This site asks a binder to handle charge and grease side by side. The target, a winged helix-turn-helix transcriptional regulator from Blautia, presents helices in which long basic side chains lie among hydrophobic ones, bordered by acidic residues and short loops. A partner has to cover the nonpolar surface without stranding the charged groups away from water.

Target sequence, possibly one domain of the protein: MLNRKDFLFMKILYKEKCTSYFISMTMREVAAEVGTSKSTVYRSFLKLLEKGLIKKGCLSEKAETYYLTEKGIKTIENGGYEEC

Starting binder, a 121-residue nanobody: QVQLVESGGGLVQAGGSLRLSCAASGFTSRIVMVWWYRQAPGKEREWVAAILADSTVGWYADSVKGRFTISRDNAKNTVYLQMNSLKPEDTAVYYCNVDVFNPGGDLLEYWGQGTQVTVSA

In silico complex, binder last:
């Protein structure tokens, strides 16, 4: 189940136009964007990768990068969020 | 002291417009996302719109797409919800909600007290 952090991070990728293998962001960049730790982003990205909402992009100076898949884009465009 | 203050609600005829404001003050950490929710009597609270604090791109629920626009004014630390072509089913208390990361990396949410919007037939 997706939560508010999952949607926040996907919206960050969308805002930065990270929607392709070649236009993608590292976890460190996402963490810096919102002012949180890389480990917080990592825990969310594991879930997003498993669900096919993001994929790995091209390496950026030896760091892994990530981008929204078509499924990920549709998920945030529908605007759903998990309510506790 | 952290505060979110909604304003701009009121009574309006169907087809009319209102602009809601959400003014934030007292936050020591940066707000990362702003949401608008609404709740009509006897119904579950529903999401209406969202915007990243540093973006001009908004997201909207299907029921309001094309009619509502979320925007922000960084200088005033204020977010707006422009509601056009209002319908009686838009009648609800509208809440703003913000996400903030604390130093420990937890995502915290804060809610305003809400502003009533009533759309008459």
């Amino acid at each position: 189940m997706l939560n508010r952090k999952d949607f926040l991070f996907m919206k960050i990728l969308y805002k930065e136009k990270c929607t392709s293998y070649f236009i993608s962001m590292t976890m460190r960049e996402v963490a810096a964007e919102v002012g949180t730790s890389k480990s917080t982003v990592y825990r969310s990205f594991l879930k997003l990768l498993e669900k096919g909402l993001i994929k790995k992009g091209c390496l950026s100076e030896k760091a892994e990068t990530y981008y929204l898949t078509e499924k990920g884009i549709k998920t945030i465009e529908n605007g759903g969020y998990e309510e506790c | 002291q952290v505060q979110l203050v909604e304003s701009g609600g009121g009574l309006v005829q169907a087809g009319g417009s209102l602009r809601l404001s959400c003014a934030a003050s007292g936050f020591t950490s940066r707000i990362v996302m702003v949401w608008w929710y609404r709740q009509a009597p006897g119904k579950e609270r529903e999401w209406v719109a969202a915007i990243l604090a540093d973006s001009t791109v908004g997201w909207y629920a299907d029921s309001v797409k094309g009619r509502f626009t979320i925007s922000r004014d960084n200088a005033k630390n204020t977010v707006y919800l422009q509601m056009n072509s209002l319908k009686p089913e838009d009648t609800a208390v509208y809440y703003c909600n913000v996400d903030v990361f604390n130093p420990g990396g937890d995502l915290l949410e804060y809610w305003g007290q809400g502003t009533q919007v009533t759309v008459s037939a």

Numbering runs sequentially along each chain and follows no antibody scheme. All structures and binding effects here are computed, so they are presumably reasonable guesses, but nothing is measured. Each step makes replacements in the template, meaning the best design so far, and is compared with it.

The first step is N97V+L107Q, both in CDR3. N97 hydrogen-bonds to target R4, and L107 lies against target R4 and K5. Put simply, the pair is predicted to make the binder stick much less tightly. No reliable pose emerges. Valine cannot hydrogen-bond through its side chain and glutamine is more polar than leucine, so either could be responsible.

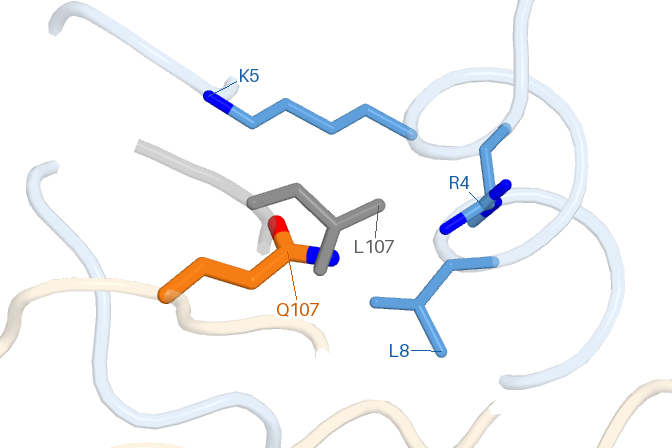
L107Q beside target R4, K5 and L8, with the old side chain gray, the new one orange and target residues blue. Only one of the repeated predictions is pictured each time, with dashes for its possible hydrogen bonds; a bond that most other predictions lack is treated as absent in the text.

Next is F101K+G105R, also in CDR3. F101 rests on target L8, F9, V34 and T36, while G105 grazes T36 and T40. The flag on this pair is a large predicted affinity loss. The complex has no dependable arrangement. Putting a charge on a hydrophobic patch is a likely cost, as is bringing two cations to a basic helix.

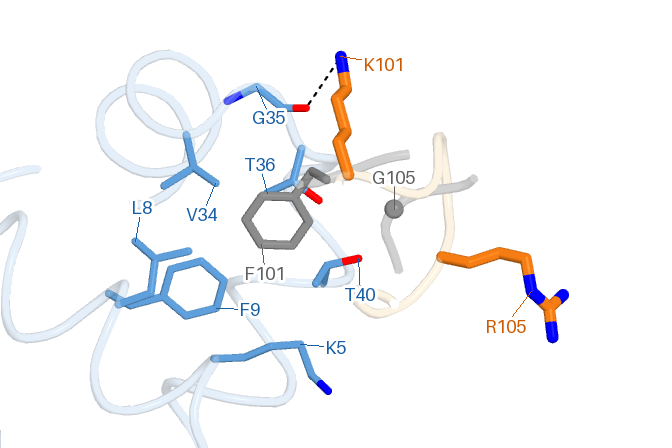
F101K+G105R among target K5, L8, F9, V34, G35, T36 and T40.

E109Q alters a CDR3 glutamate that forms a salt bridge with target R4. With the amide in place, the modelled binder plausibly binds better. Q109 packs against R4, as binder D99 now does too, while G105 gains a backbone hydrogen bond to target K5 and L107 reaches target L8. Since D99 already pairs with R4, a second acid may be surplus, and removing it may let the loop settle. E109Q joins the template.

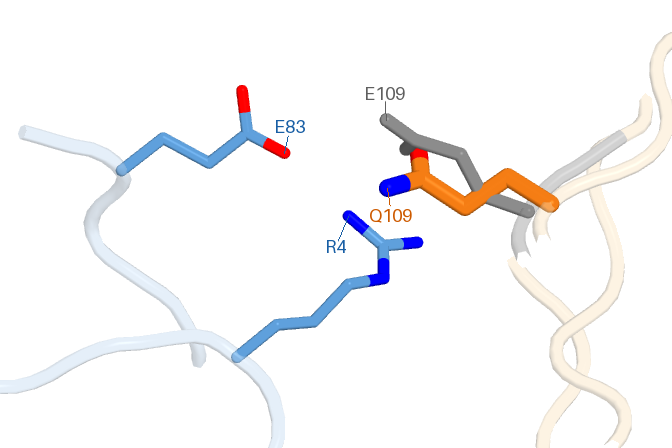
E109Q with target R4 and E83.

Q109D puts a short acid where the glutamine leans on target R4. It seems from the prediction that this variant binds far less strongly than the template. D109 still touches R4, but the contacts just gained by D99, G105 and L107 disappear. Both acids trail glutamine, which suggests that negative charge is unwelcome here.

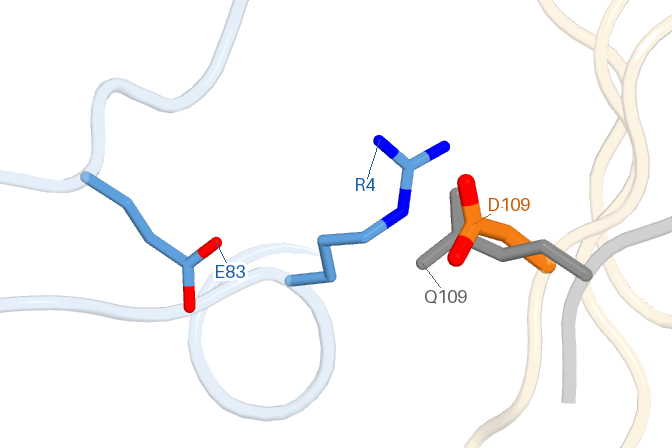
Q109D with target R4 and E83.

In CDR2, L52F+D54T changes a leucine lying on target K11, I12 and K15, and an aspartate that just brushes K15. With this pair, predicted binding weakens. F52 adds target L8 and T54 hydrogen-bonds to target E33, but binder S55 leaves K15. The larger ring may displace the loop, or the acid near K15 may be missed.

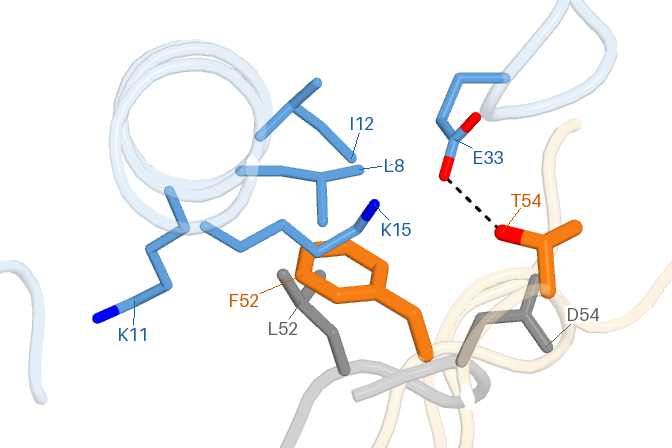
L52F+D54T with target L8, K11, I12, K15 and E33.

S29R replaces a CDR1 serine that has no lasting contact with the target. Against the template, it is predicted to give a better binder. R29 only skims target G35, and framework W47 picks up target E82. These contacts do little to explain the gain. S29R is carried forward.

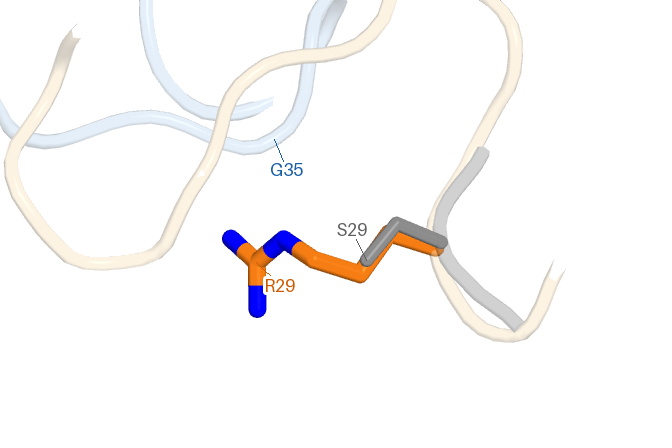
S29R near target G35.

G105D adds a side chain to the CDR3 glycine whose backbone bonds to target K5. In short, the binder is expected to stick about as tightly as before. D105 keeps that bond and adds hydrogen bonds to target T36 and S37, which perhaps only repay the cost of shedding water. The template keeps glycine.

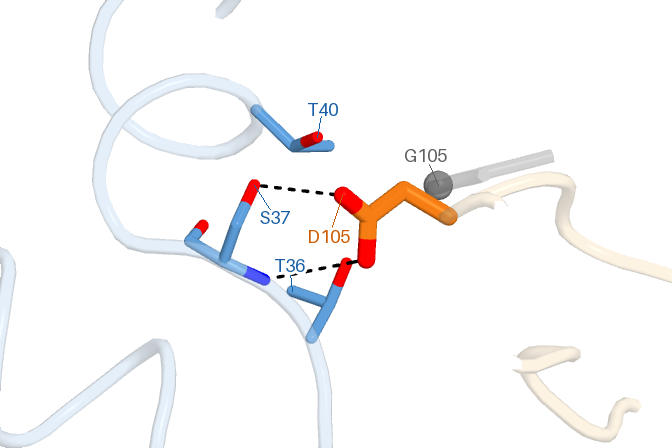
G105D with target T36, S37 and T40.

G105T+L107G changes the same glycine along with the leucine covering target R4, K5 and L8. The prediction flags a large affinity loss. No trustworthy pose is found. Glycine at 107 removes a nonpolar cover and branched threonine may strain the turn, but the two effects cannot be separated.

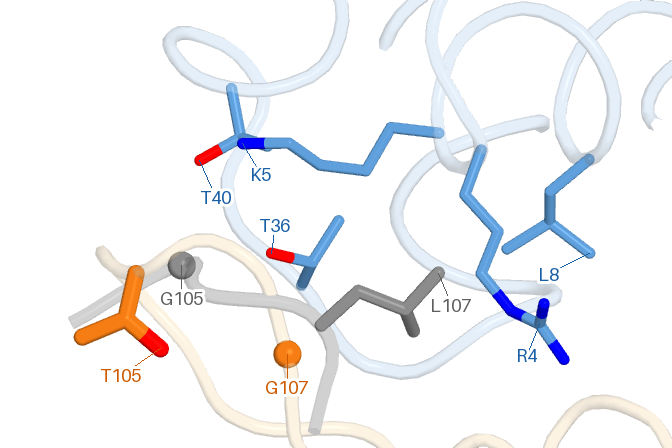
G105T+L107G laid onto the earlier design's pose, with target R4, K5, L8, T36 and T40.

W35S+S55P replaces a CDR1 tryptophan touching target R4 and Y81, and a CDR2 serine touching target K15. With both in place, the modelled binder plausibly binds about the same. S35 hardly reaches R4, P55 makes no steady contact, and binder W47 lets go of target E82. The lost contacts appear dispensable, unless the replacements offset each other. Neither is kept.

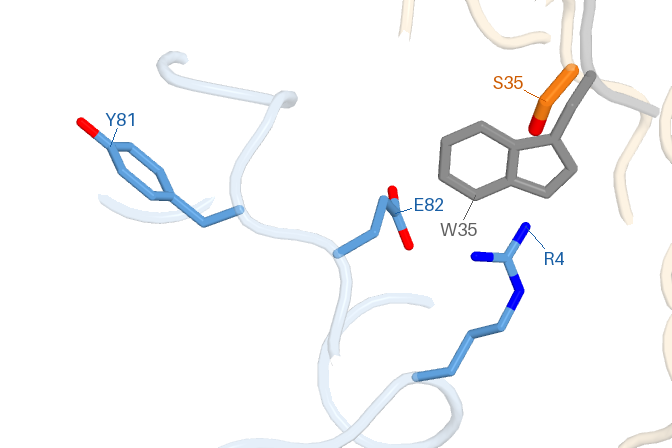
W35S with target R4, Y81 and E82.

W59D+L107Y follows. In CDR2, W59 packs against target K11 and Y14 and hydrogen-bonds to the backbone of I76, while L107 covers target R4, K5 and L8. The variant seems, as computed, to bind far less strongly than the template. Its placement on the target is uncertain. Aspartate gives up a broad aromatic surface, and tyrosine may be too bulky for the leucine's space.

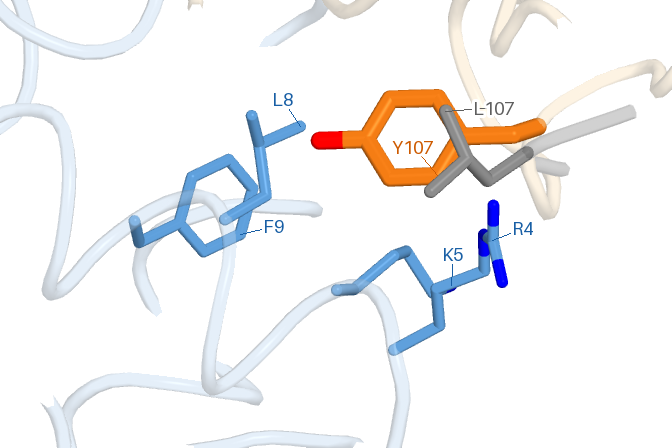
L107Y laid onto the earlier design's pose, with target R4, K5, L8 and F9.

V32G+M33L alters adjacent CDR1 residues. V32 touches target L8 and V34, and M33 touches target L8 and K11. With these replacements, predicted binding weakens sharply. There is no convincing pose. Glycine probably leaves a gap over L8 and loosens the loop, though branching at 33 could also hurt.

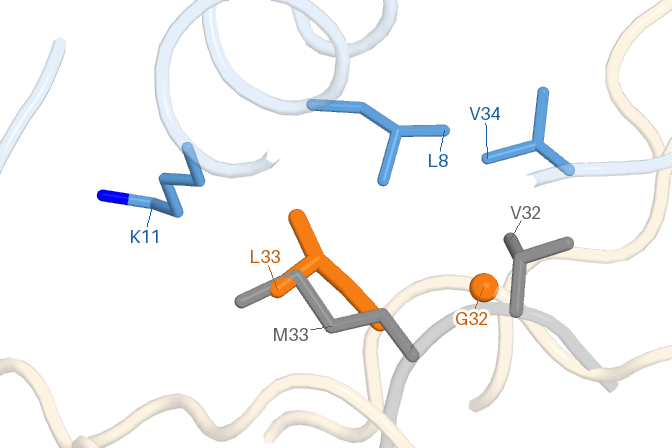
V32G+M33L with target L8, K11 and V34.

R30K swaps a CDR1 arginine that hydrogen-bonds to the backbone of target A32 and E33. Against the template, the binder is predicted to be essentially unchanged. K30 keeps the E33 bond, binder R29 gains one to the backbone of target G35, and W47 loses target E82. Either cation apparently serves, and arginine stays.

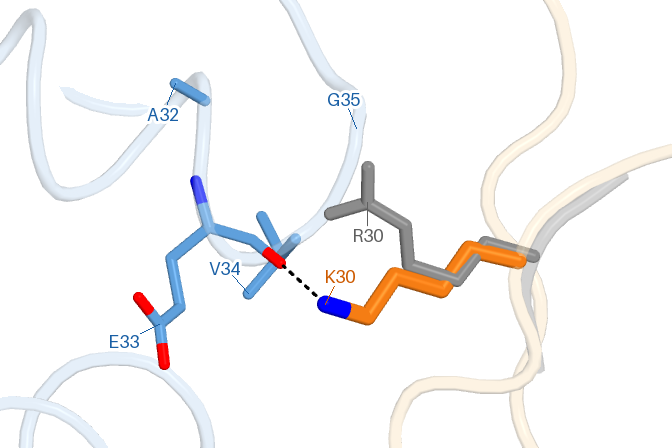
R30K with target A32, E33, V34 and G35.

R30K+V100T replaces that same backbone-bonding arginine together with a CDR3 valine that has no steady target contact. Put simply, the predicted grip is about as tight as before. K30 now barely meets target E33 and V34, T100 stays clear, and binder W47 and W59 contact target Y81. The hydrogen bonds from position 30 thus look optional. The template is unchanged.

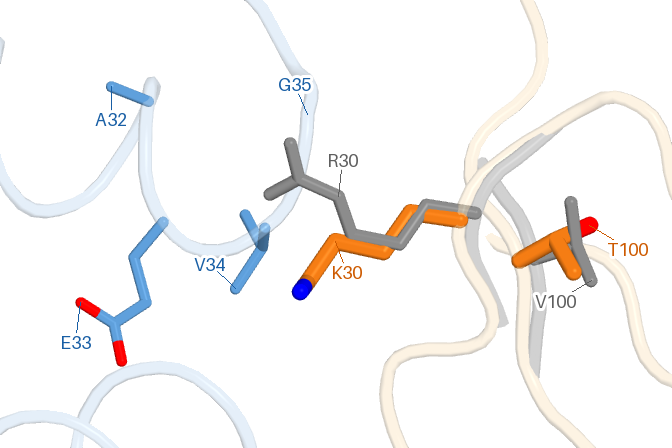
R30K+V100T with target A32, E33, V34 and G35.

L52F+F101I changes the leucine on target K11, I12 and K15 and the phenylalanine on target K5, L8, F9, V34 and T36. The flag here is a large predicted drop in affinity. Both new residues keep those partners, yet despite added contacts from binder D99 and N102, R30 loses target A32, L107 loses K5 and W47 loses E82. Touching the same residues probably does not mean fitting them equally well. L52F has not been tried alone, so the blame cannot be divided.

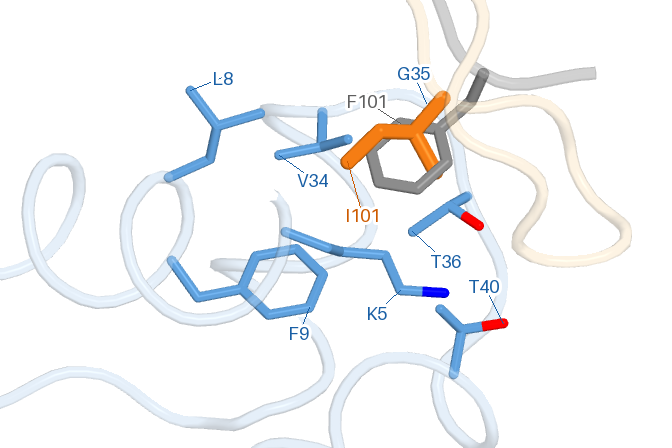
F101I with target K5, L8, F9, V34, G35, T36 and T40.

M33Q+V57L replaces the CDR1 methionine on target L8 and K11, and a CDR2 valine that scarcely reaches target Y14. With both in place, the modelled binder plausibly binds better. Q33 keeps L8 and hydrogen-bonds to K11, while L57 takes over Y14 from binder W59, and W47 moves from target E82 to Y81. An amide suits a lysine tip and leucine reaches farther than valine, so either may contribute. Both enter the template.

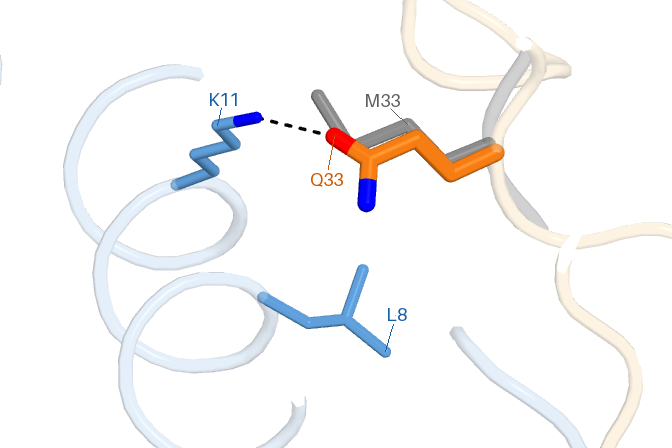
M33Q with target L8 and K11.

F101Y adds a hydroxyl to the ring seated on target K5, L8, F9, V34 and T36. This variant seems, in the prediction, to bind far less strongly than the template. Y101 loses K5, as does the backbone of binder G105. The pocket probably has neither room nor a good partner for the hydroxyl.

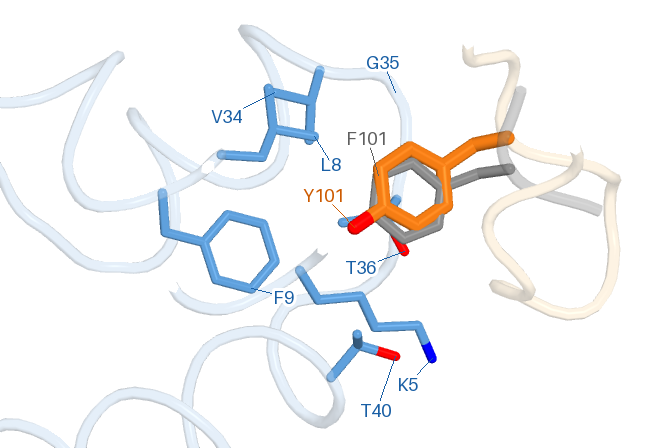
F101Y with target K5, L8, F9, V34, G35, T36 and T40.

G105I places a branched hydrocarbon on the glycine that bonds through its backbone to target K5. With it, predicted binding weakens. I105 has no stable contact, and although binder D106 forms a salt bridge with K5, S55 loses target K15. Aspartate was tolerated here, so the likely trouble is branching or greasiness rather than simply having a side chain.

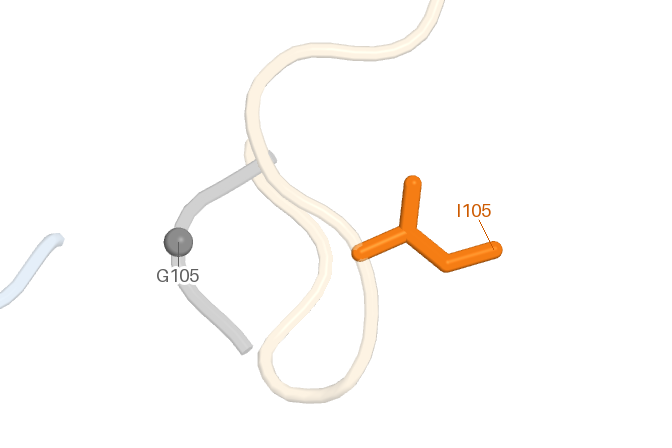
G105I with the old binder laid onto the new pose, and no target residue close enough to draw.

The best design overall carries S29R+M33Q+V57L+E109Q. It is predicted to bind far better than the starting nanobody, with a confidently modelled interface.

Final sequence: QVQLVESGGGLVQAGGSLRLSCAASGFTRRIVQVWWYRQAPGKEREWVAAILADSTLGWYADSVKGRFTISRDNAKNTVYLQMNSLKPEDTAVYYCNVDVFNPGGDLLQYWGQGTQVTVSA

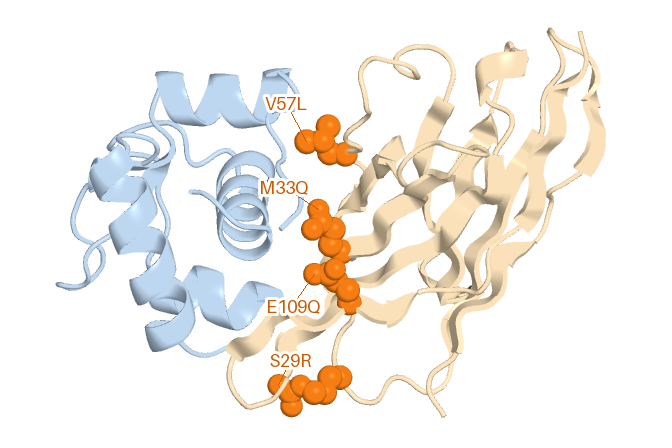
The whole final complex, with the target pale blue, the binder pale orange and side chains that differ from the start as orange spheres.

The predictions favor a close nonpolar fit around target L8, F9 and V34, supplied by binder F101, V32 and L107. Phenylalanine at 101 has the clearest support, since even tyrosine does badly. Every variant altering V32, L52, W59, N97 or L107 also fares worse, though always alongside another replacement, so keeping them is prudent rather than proven.

Around target R4, the favored arrangement is one acid, binder D99, with hydrogen bonds from Y37 and N97 and a neutral glutamine at 109. Glutamine at 33 and leucine at 57 are favored as a pair, facing target K11 and Y14, and arginine at 29 helps for unclear reasons. Binder positions 30, 35, 55 and 100 look more forgiving. The predictions argue against an acid at 109, a polar group at 101, and a branched side chain at 105, where glycine or aspartate preserves the backbone bond to target K5.